The target is cytochrome c oxidase assembly factor 6.

Target sequence: MGLLSSLGLSSPAPAPPKTTAPDRTTRAKCWESRDLFFTCLDNNQILDSIKDANLAGKKCGSQLKAFERDCASSWVEYFKKRRVQEHKKAQLLAQMEAEGGQQLTAISSEPVSK

Starting binder sequence: DNSILLNFLKTVLEAISDFMKDGILSSKSYPEIKKLYEELQRMLKNGDPDPEKVIKIFDKFEDIIENPD

Structure prediction before any mutation:
């Protein structure tokens, strides 16, 4: 079922508490473990570790456990999603550049040929 | 072809919605995030999304989330 019926109920999300940024040491450790996990994903050609959780766990399980230990779970989820979103942003930017580059190419000249 | 744009817009919209529901945003950040969410919803509803604006909204969302102080 395409469940778009999660309709905009005015469900009362509680007012969010003040977020406290982790201190510098805690952030450094979380970001370090995140980067090691994402490097492992890169080495195994895994983009989306949420959709491919079984493969990510098999190939990068130890790095994933360190990431989950060193970061709050909300940050772990955020960074996993951000990785995919940054990839999609890069695809969009590449499309925009190609369209703008097509415009610039039409102004400057034809492709080089022999 | 705007399928890449619509895909990106929808994923950003979902990410922002999830953060609003999870209640981890500060009382200062929540109104800013809600404004970004509403702007994305308007773009999707109107069927005329501006890719530069969608990218700016995503970048601002990341900035707010990663710099909560």
């Amino acid at each position: 079922m395409g469940l778009l019926s999660s309709l905009g109920l005015s469900s009362p999300a509680p007012a969010p508490p003040k977020t406290t940024a982790p201190d510098r040491t805690t952030r450094a450790k979380c970001w370090e473990s995140r980067d090691l996990f994402f490097t492992c994903l890169d080495n195994n050609q895994i983009l989306d570790s949420i959709k491919d959780a079984n493969l990510a766990g098999k190939k990068c399980g130890s790095q994933l456990k360190a990431f989950e230990r060193d970061c709050a779970s909300s940050w772990v989820e955020y960074f996993k999603k951000r990785r995919v979103q940054e990839h999609k942003k890069a695809q969009l930017l590449a499309q925009m550049e190609a369209e703008g580059g097509q415009q610039l190419t039409a102004i400057s000249s034809e492709p080089v040929s022999k | 072809d705007n399928s890449i744009l619509l895909n990106f817009l929808k994923t950003v919209l979902e990410a922002i919605s999830d953060f609003m529901k999870d209640g981890i945003l500060s009382s200062k950040s929540y109104p800013e995030i809600k404004k970004l969410y509403e702007e994305l919803q308007r773009m999707l509803k109107n069927g005329d999304p501006d890719p530069e604006k969608v990218i700016k909204i995503f970048d601002k969302f990341e900035d707010i989330i990663e710099n909560p102080d």

Every structure and every effect on binding described here is a computational prediction, not a measurement.

## Trial 1: D18M and I65L

Binder D18, in helix 1, forms a salt bridge with target K81, while I65, in helix 3, rests against target W75 and Y78. According to the prediction, D18M with I65L makes the binder no better or worse at holding the target, so the starting design remains the current lead.

M18 lies against target E77 and Y78, and L65 keeps the same aromatic neighbours. The new packing may offset the lost charge pair.

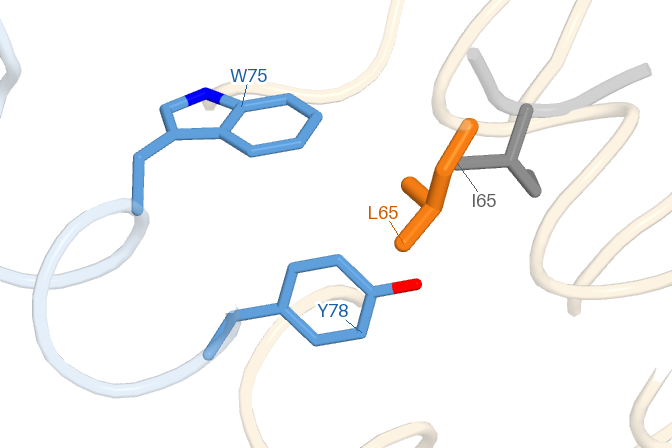
I65L beside target W75 and Y78, with the old side chain gray, the new one orange and the target residues blue. Only one of the repeated predictions is pictured each time, with dashes for its possible hydrogen bonds; only those that persist from model to model count as bonds in the text.

## Trial 2: L5I and P68T

Binder L5, in helix 1, touches target L92, and loop residue P68 has no lasting partner. If L5I and P68T are introduced, the predicted verdict for binding is severe impairment, and both are dropped.

I5 still meets target L92 and T68 remains free, so the contacts do not explain the loss.

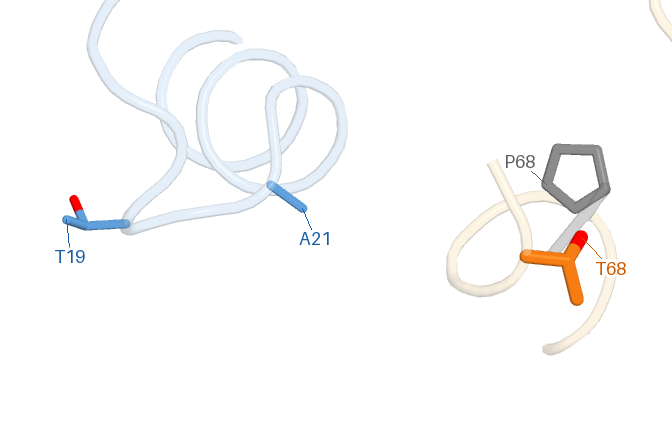
P68T with target T19 and A21.

## Trial 3: I4L and D22V

In binder helix 1, I4 sits against target L92 and Q95, while D22 makes no consistent contact. The binder with I4L and D22V is predicted to be a stronger hit than the current lead, and takes its place.

L4 adds target Q91 to its neighbours, and V22 reaches target S74. Elsewhere, binder E62 gains a salt bridge to target R82, and binder E66 moves its hydrogen bond from target Y78 to W31. Extra packing at both ends of the helix plausibly helps, though neither change can be credited alone.

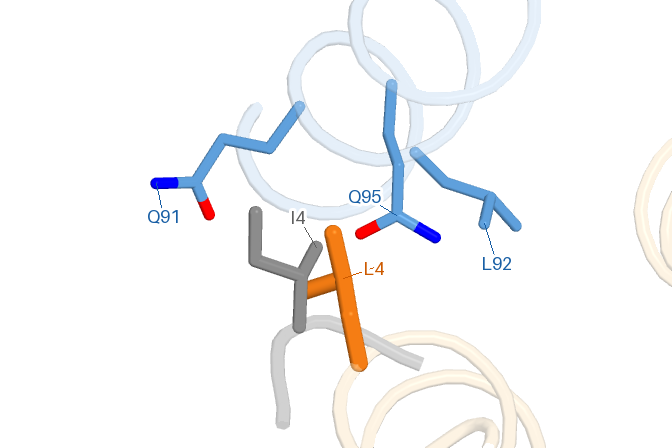
I4L among target Q91, L92 and Q95.

## Trial 4: F8Y and E66W

Binder F8, in helix 1, nestles among target Q85, K88, K89 and L92. Binder E66, in helix 3, hydrogen-bonds to target W31 and pairs with R34 and R82. According to the prediction, F8Y with E66W makes the binder much worse at holding the target, so the current lead stands.

The binder shifts, Y8 loses target L92, and W66 lies against target R27, W31, W75 and F79. The added hydroxyl may fit poorly, or the new aromatic packing may fail to repay the lost salt bridges.

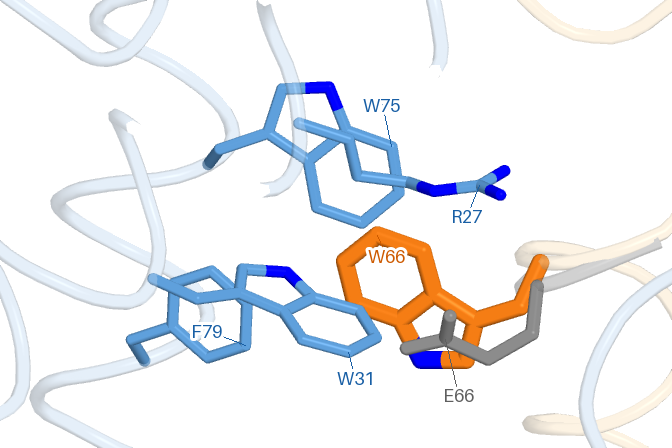
E66W with target R27, W31, W75 and F79, the old binder overlaid on the new pose.

## Trial 5: I24L

Binder I24, in the loop after helix 1, leans on target W75. If I24L is introduced, the predicted verdict for binding is essentially no change, and isoleucine stays.

L24 touches the same tryptophan, which suggests that this hydrophobic contact accepts either branching pattern.

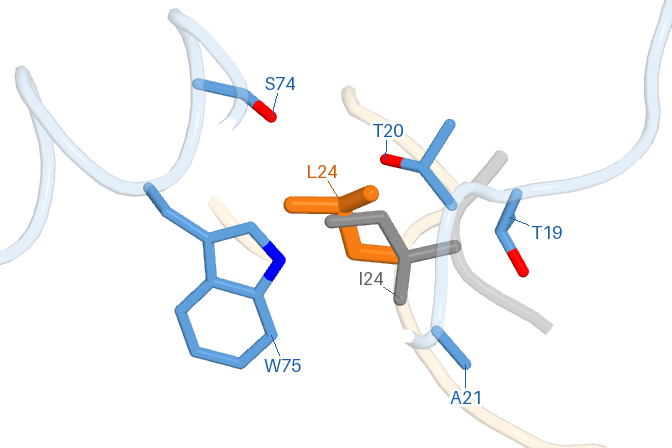
I24L near target T19, T20, A21, S74 and W75.

## Trial 6: E62P and I65A

In binder helix 3, E62 pairs with target R82 but lies near the like-charged E86, and I65 covers target W75, Y78 and F79. The binder with E62P and I65A is a weaker predicted hit than the current lead and is set aside.

P62 touches target R82 without a salt bridge, A65 only grazes target W75, and binder E66 loses its salt bridges too. Proline lacks the amide hydrogen that a helix uses, and alanine covers little aromatic surface, so either could contribute.

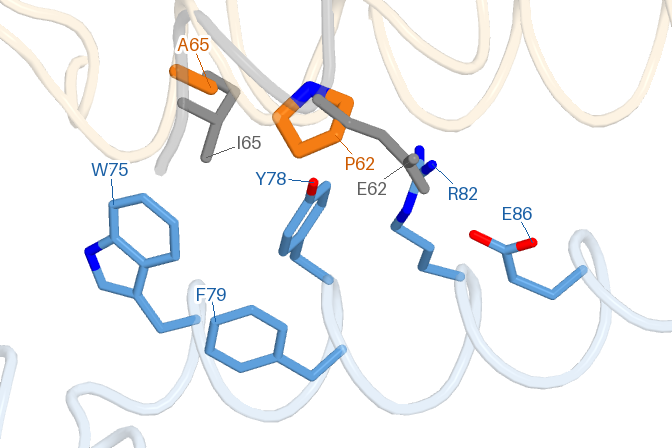
E62P and I65A facing target W75, Y78, F79, R82 and E86.

## Trial 7: F8M and D69G

The ring of binder F8 contacts target Q85, K88, K89 and L92, while the terminal D69 forms salt bridges with target R24 and R27. According to the prediction, F8M with D69G leaves the binder far less able to hold the target. Neither is kept.

M8 retains only target K88 and K89, and G69 has no stable partner. Reduced packing and lost charge pairing are both plausible causes.

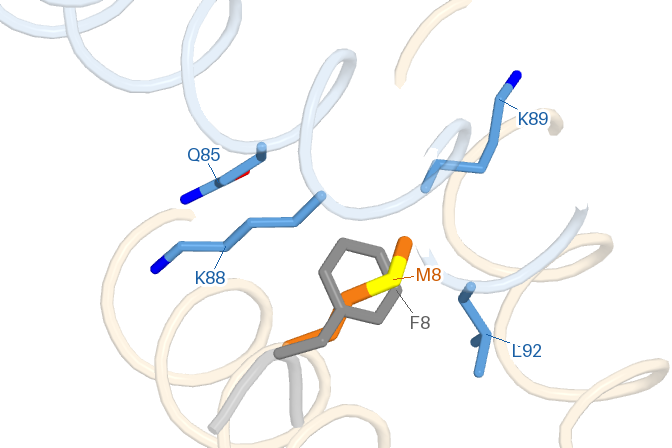
F8M among target Q85, K88, K89 and L92.

## Trial 8: L4S and P51L

Binder L4 meets target Q91, L92 and Q95, and P51, at the start of helix 3, meets target L92 and M96. If L4S and P51L are introduced, the computed verdict for binding is a large impairment, so the current lead is retained.

The binder docks differently, with S4 hydrogen-bonded to target Q85 and L51 against target Q85 and K89. The original hydrophobic contacts around target L92 may help to position the binder.

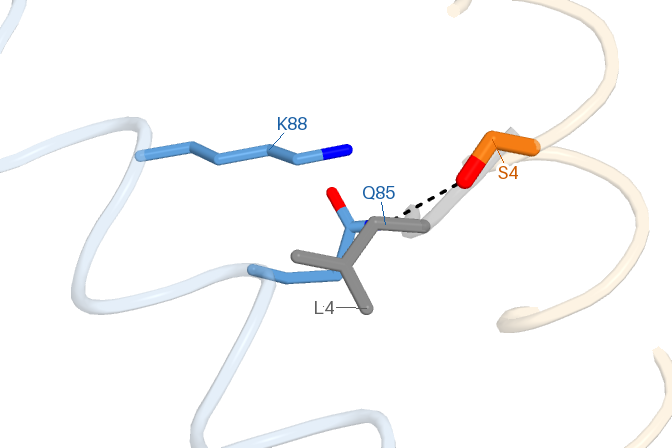
L4S with target Q85 and K88, the old binder overlaid on the new pose.

## Trial 9: D18P and F58M

Binder D18 pairs with target K81, and F58, in helix 3, lies across target R82, Q85, E86 and K89. The binder with D18P and F58M is predicted to be a much weaker hit than the current lead and is discarded.

P18 scarcely reaches target K81, and M58 keeps only target Q85 and K89. The lost salt bridge, a proline within helix 1 and the missing ring could each carry a cost.

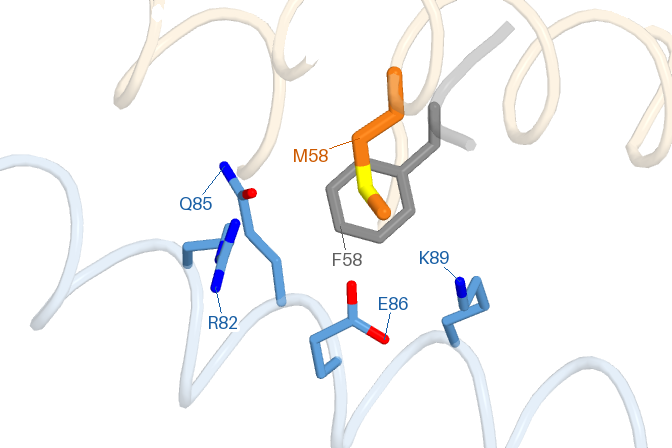
F58M with target R82, Q85, E86 and K89.

## Trial 10: D59Y and E62R

In binder helix 3, D59 forms a salt bridge with target K89, and E62 forms one with target R82, close to the acidic E86. According to the prediction, D59Y with E62R makes the binder worse at holding the target, and the pair is dropped.

Y59 lies against target K89 and hydrogen-bonds to it, while R62 pairs with target E86. These gains may not cover the loss of the original salt bridges and of the bonds from binder E66 to target W31 and R34.

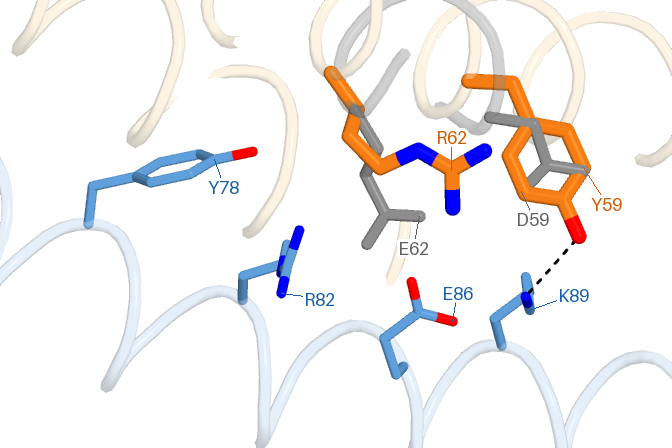
E62R and D59Y beside target Y78, R82, E86 and K89.

## Trial 11: F58S

Binder F58 spans target R82, Q85, E86 and K89. If F58S is introduced, the predicted verdict for binding is impairment, and phenylalanine stays.

S58 makes no sustained contact with the target. Because this change comes alone, it isolates the value of the side chain. Long polar and charged residues have hydrocarbon stems, and the ring probably packs against these where serine cannot reach.

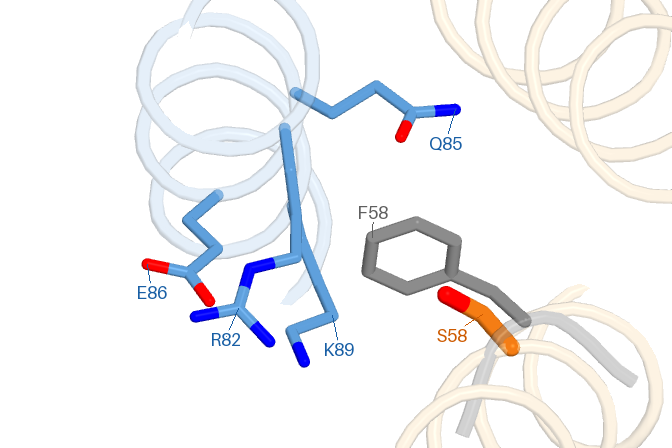
F58S facing target R82, Q85, E86 and K89.

## Trial 12: Y37K and E62K

Binder Y37, in helix 2, has no regular target contact, while E62 sits by target R82, which attracts it, and E86, which repels it. The binder with Y37K and E62K is a stronger predicted hit than the current lead, and both changes carry forward.

K37 stays off the interface. K62 forms a salt bridge with target E86, despite lying near the positive K89, and binder E66 exchanges its bonds to target W31 and R34 for Y78. Relief of repulsion may help, but R62 also paired with target E86 in a design that fared worse. The accompanying changes, or the difference between lysine and arginine, presumably matter too.

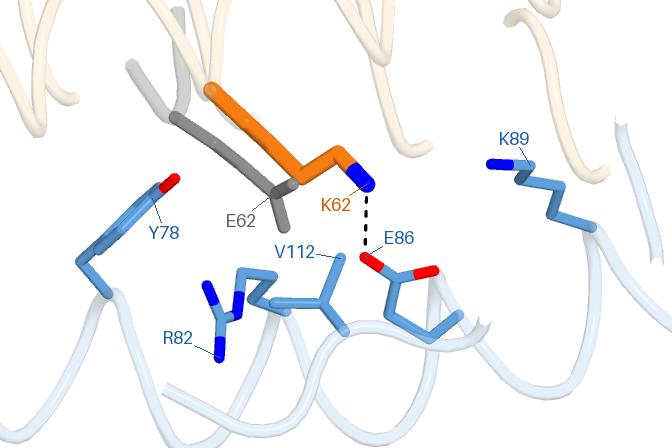
E62K with target Y78, R82, E86, K89 and V112.

## Trial 13: F19P

Binder F19, late in helix 1, rests on target W75 and Y78. According to the prediction, F19P weakens the binder's hold on the target, so it is not adopted.

P19 has no persistent contact with the target. The likely cost is lost aromatic packing, perhaps compounded by proline distorting the helix.

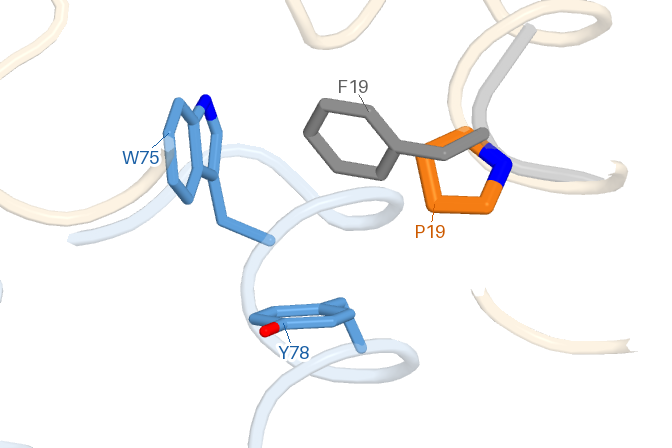
F19P beside target W75 and Y78.

## Trial 14: F8I and I24K

Binder F8 fits among target Q85, K88, K89 and L92, and I24 touches target T19 and W75. If F8I and I24K are introduced, the expected verdict for binding is impairment, and the current lead stands.

I8 reaches only target K88 and L92, and K24 finds no steady partner. The binder shifts, and its D18 loses the salt bridge to target K81. Poorer packing at either site could be responsible.

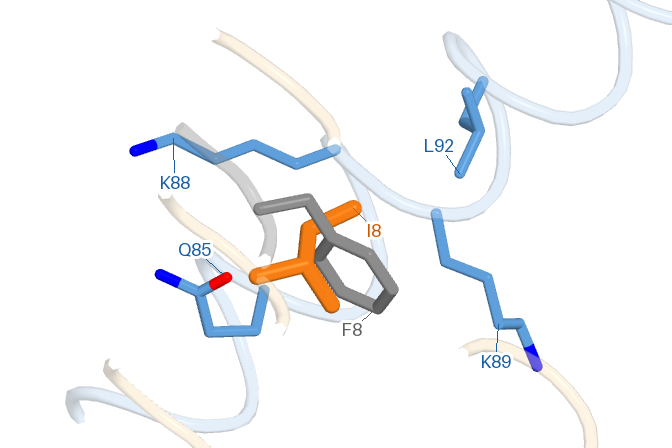
F8I among target Q85, K88, K89 and L92.

## Trial 15: D59E

Binder D59 is paired with target K89. The binder with D59E is predicted to be a hit comparable to the current lead, so aspartate is retained.

E59 preserves the salt bridge but comes near the negative charge of target E86. Either acid appears to serve, with no evident benefit from the extra length.

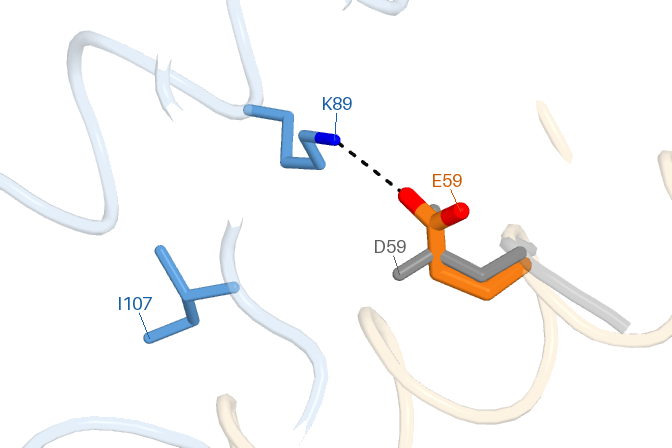
D59E with target K89 and I107.

## Trial 16: L4M and I55A

Binder L4 contacts target Q91, L92 and Q95, while I55, in helix 3, sits against target K89, L92 and L93. According to the prediction, L4M with I55A makes the binder much worse at holding the target, and both are dropped.

M4 loses target Q95, and A55 keeps only target K89. Uncovering the target's leucines is a plausible cause, although the methionine may share the responsibility.

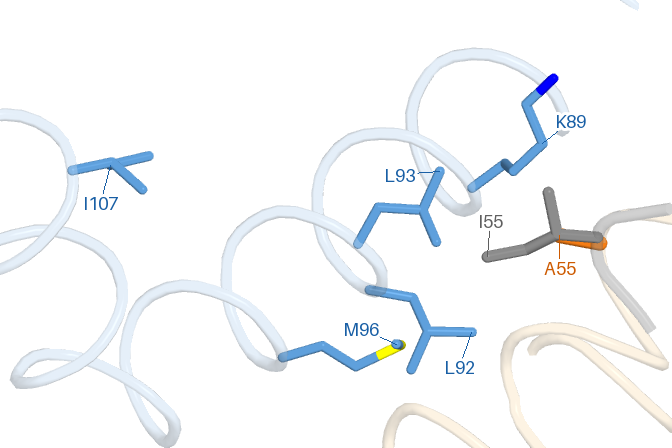
I55A with target K89, L92, L93, M96 and I107.

## Trial 17: F58L and D69A

In the current lead, binder F58 lies on target Q85, E86 and K89, while D69 has no consistent partner. If F58L and D69A are introduced, the predicted verdict for binding is severe impairment, so neither carries forward.

The binder adopts another orientation, in which neither L58 nor A69 steadily touches the target. This fits a role for the ring in seating helix 3, though an effect of D69A cannot be excluded.

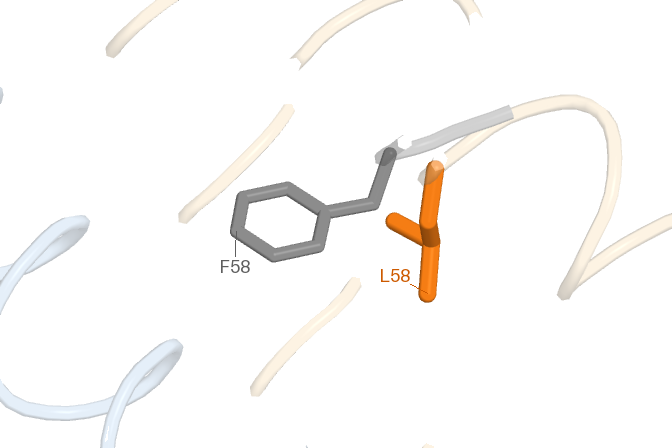
F58L with the old binder overlaid on the new pose, and no target residue near enough to draw.

## Trial 18: E52N

Binder E52, early in helix 3, touches target L104. The binder with E52N is a predicted hit on a par with the current lead, which stays in place.

N52 merely brushes target M96, and binder D1 gains a backbone hydrogen bond to target Q95. The contact with target L104 seems to contribute little.

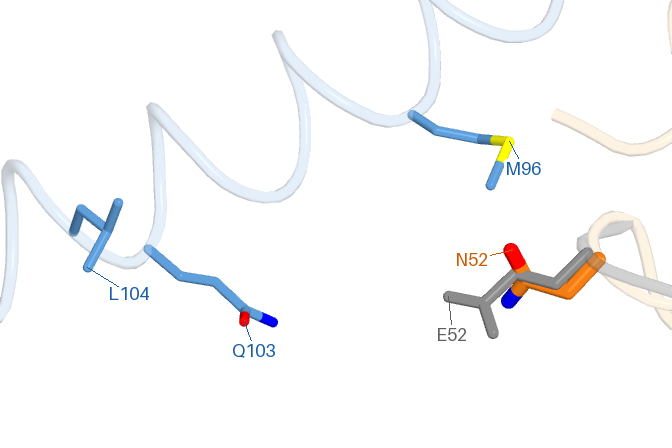
E52N near target M96, Q103 and L104.

## Trial 19: A15M

Binder A15, in helix 1, makes only glancing contact with target Q85. According to the prediction, A15M makes the binder better at holding the target, and this design becomes the current lead.

M15 extends to target Y78, K81, R82 and Q85. Its long, flexible side chain probably fills space that alanine leaves empty, lying against the tyrosine ring and the stems of the polar residues.

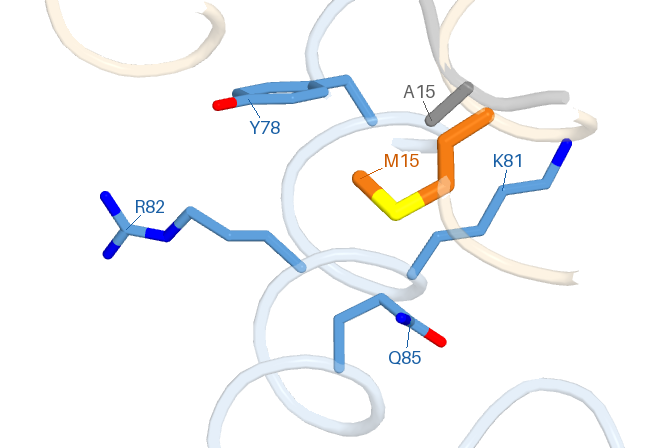
A15M among target Y78, K81, R82 and Q85.

## The resulting design

The best design carries I4L, A15M, D22V, Y37K and E62K. It is predicted to bind far better than the starting design, and its interface is modelled with confidence.

Final binder sequence: DNSLLLNFLKTVLEMISDFMKVGILSSKSYPEIKKLKEELQRMLKNGDPDPEKVIKIFDKFKDIIENPD

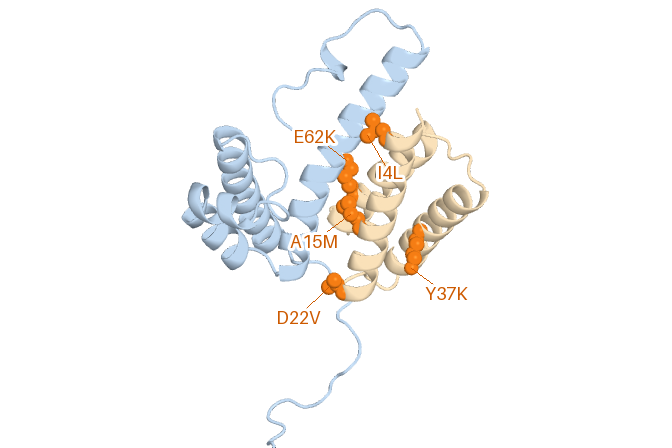
The whole final complex, with the target pale blue, the binder pale orange and the side chains that differ from the start as orange spheres.

## What this target wants from a binder

The predictions favor a binder whose helices 1 and 3 lay hydrophobic side chains along the target's helical stretch from S74 to M96. At one end, binder L4, L5, P51 and I55 cover the patch around target L92, L93 and M96. At the other, binder F19, I24, F61 and I65 gather around target W75 and Y78, and leucine appears acceptable at binder positions 24 and 65. In between, the target looks polar, yet the predictions favor large nonpolar partners: phenylalanine at binder positions 8 and 58, and methionine at 15. Single changes support the choices at 15, 19 and 58, whereas the evidence for 4, 8 and 55 comes from paired changes.

Around this core, the favored design matches charges. Binder D18 pairs with target K81, an acid at binder position 59 with target K89, binder K62 with target E86, and binder E66 with target R82. A new salt bridge does not by itself ensure a predicted gain.

The predictions argue against shrinking the binder's core side chains to alanine or serine, replacing its F8 or F58, and placing proline within its contact helices, although many of these changes were tried only in pairs. They favor keeping the existing packing and extending it where a small side chain leaves room.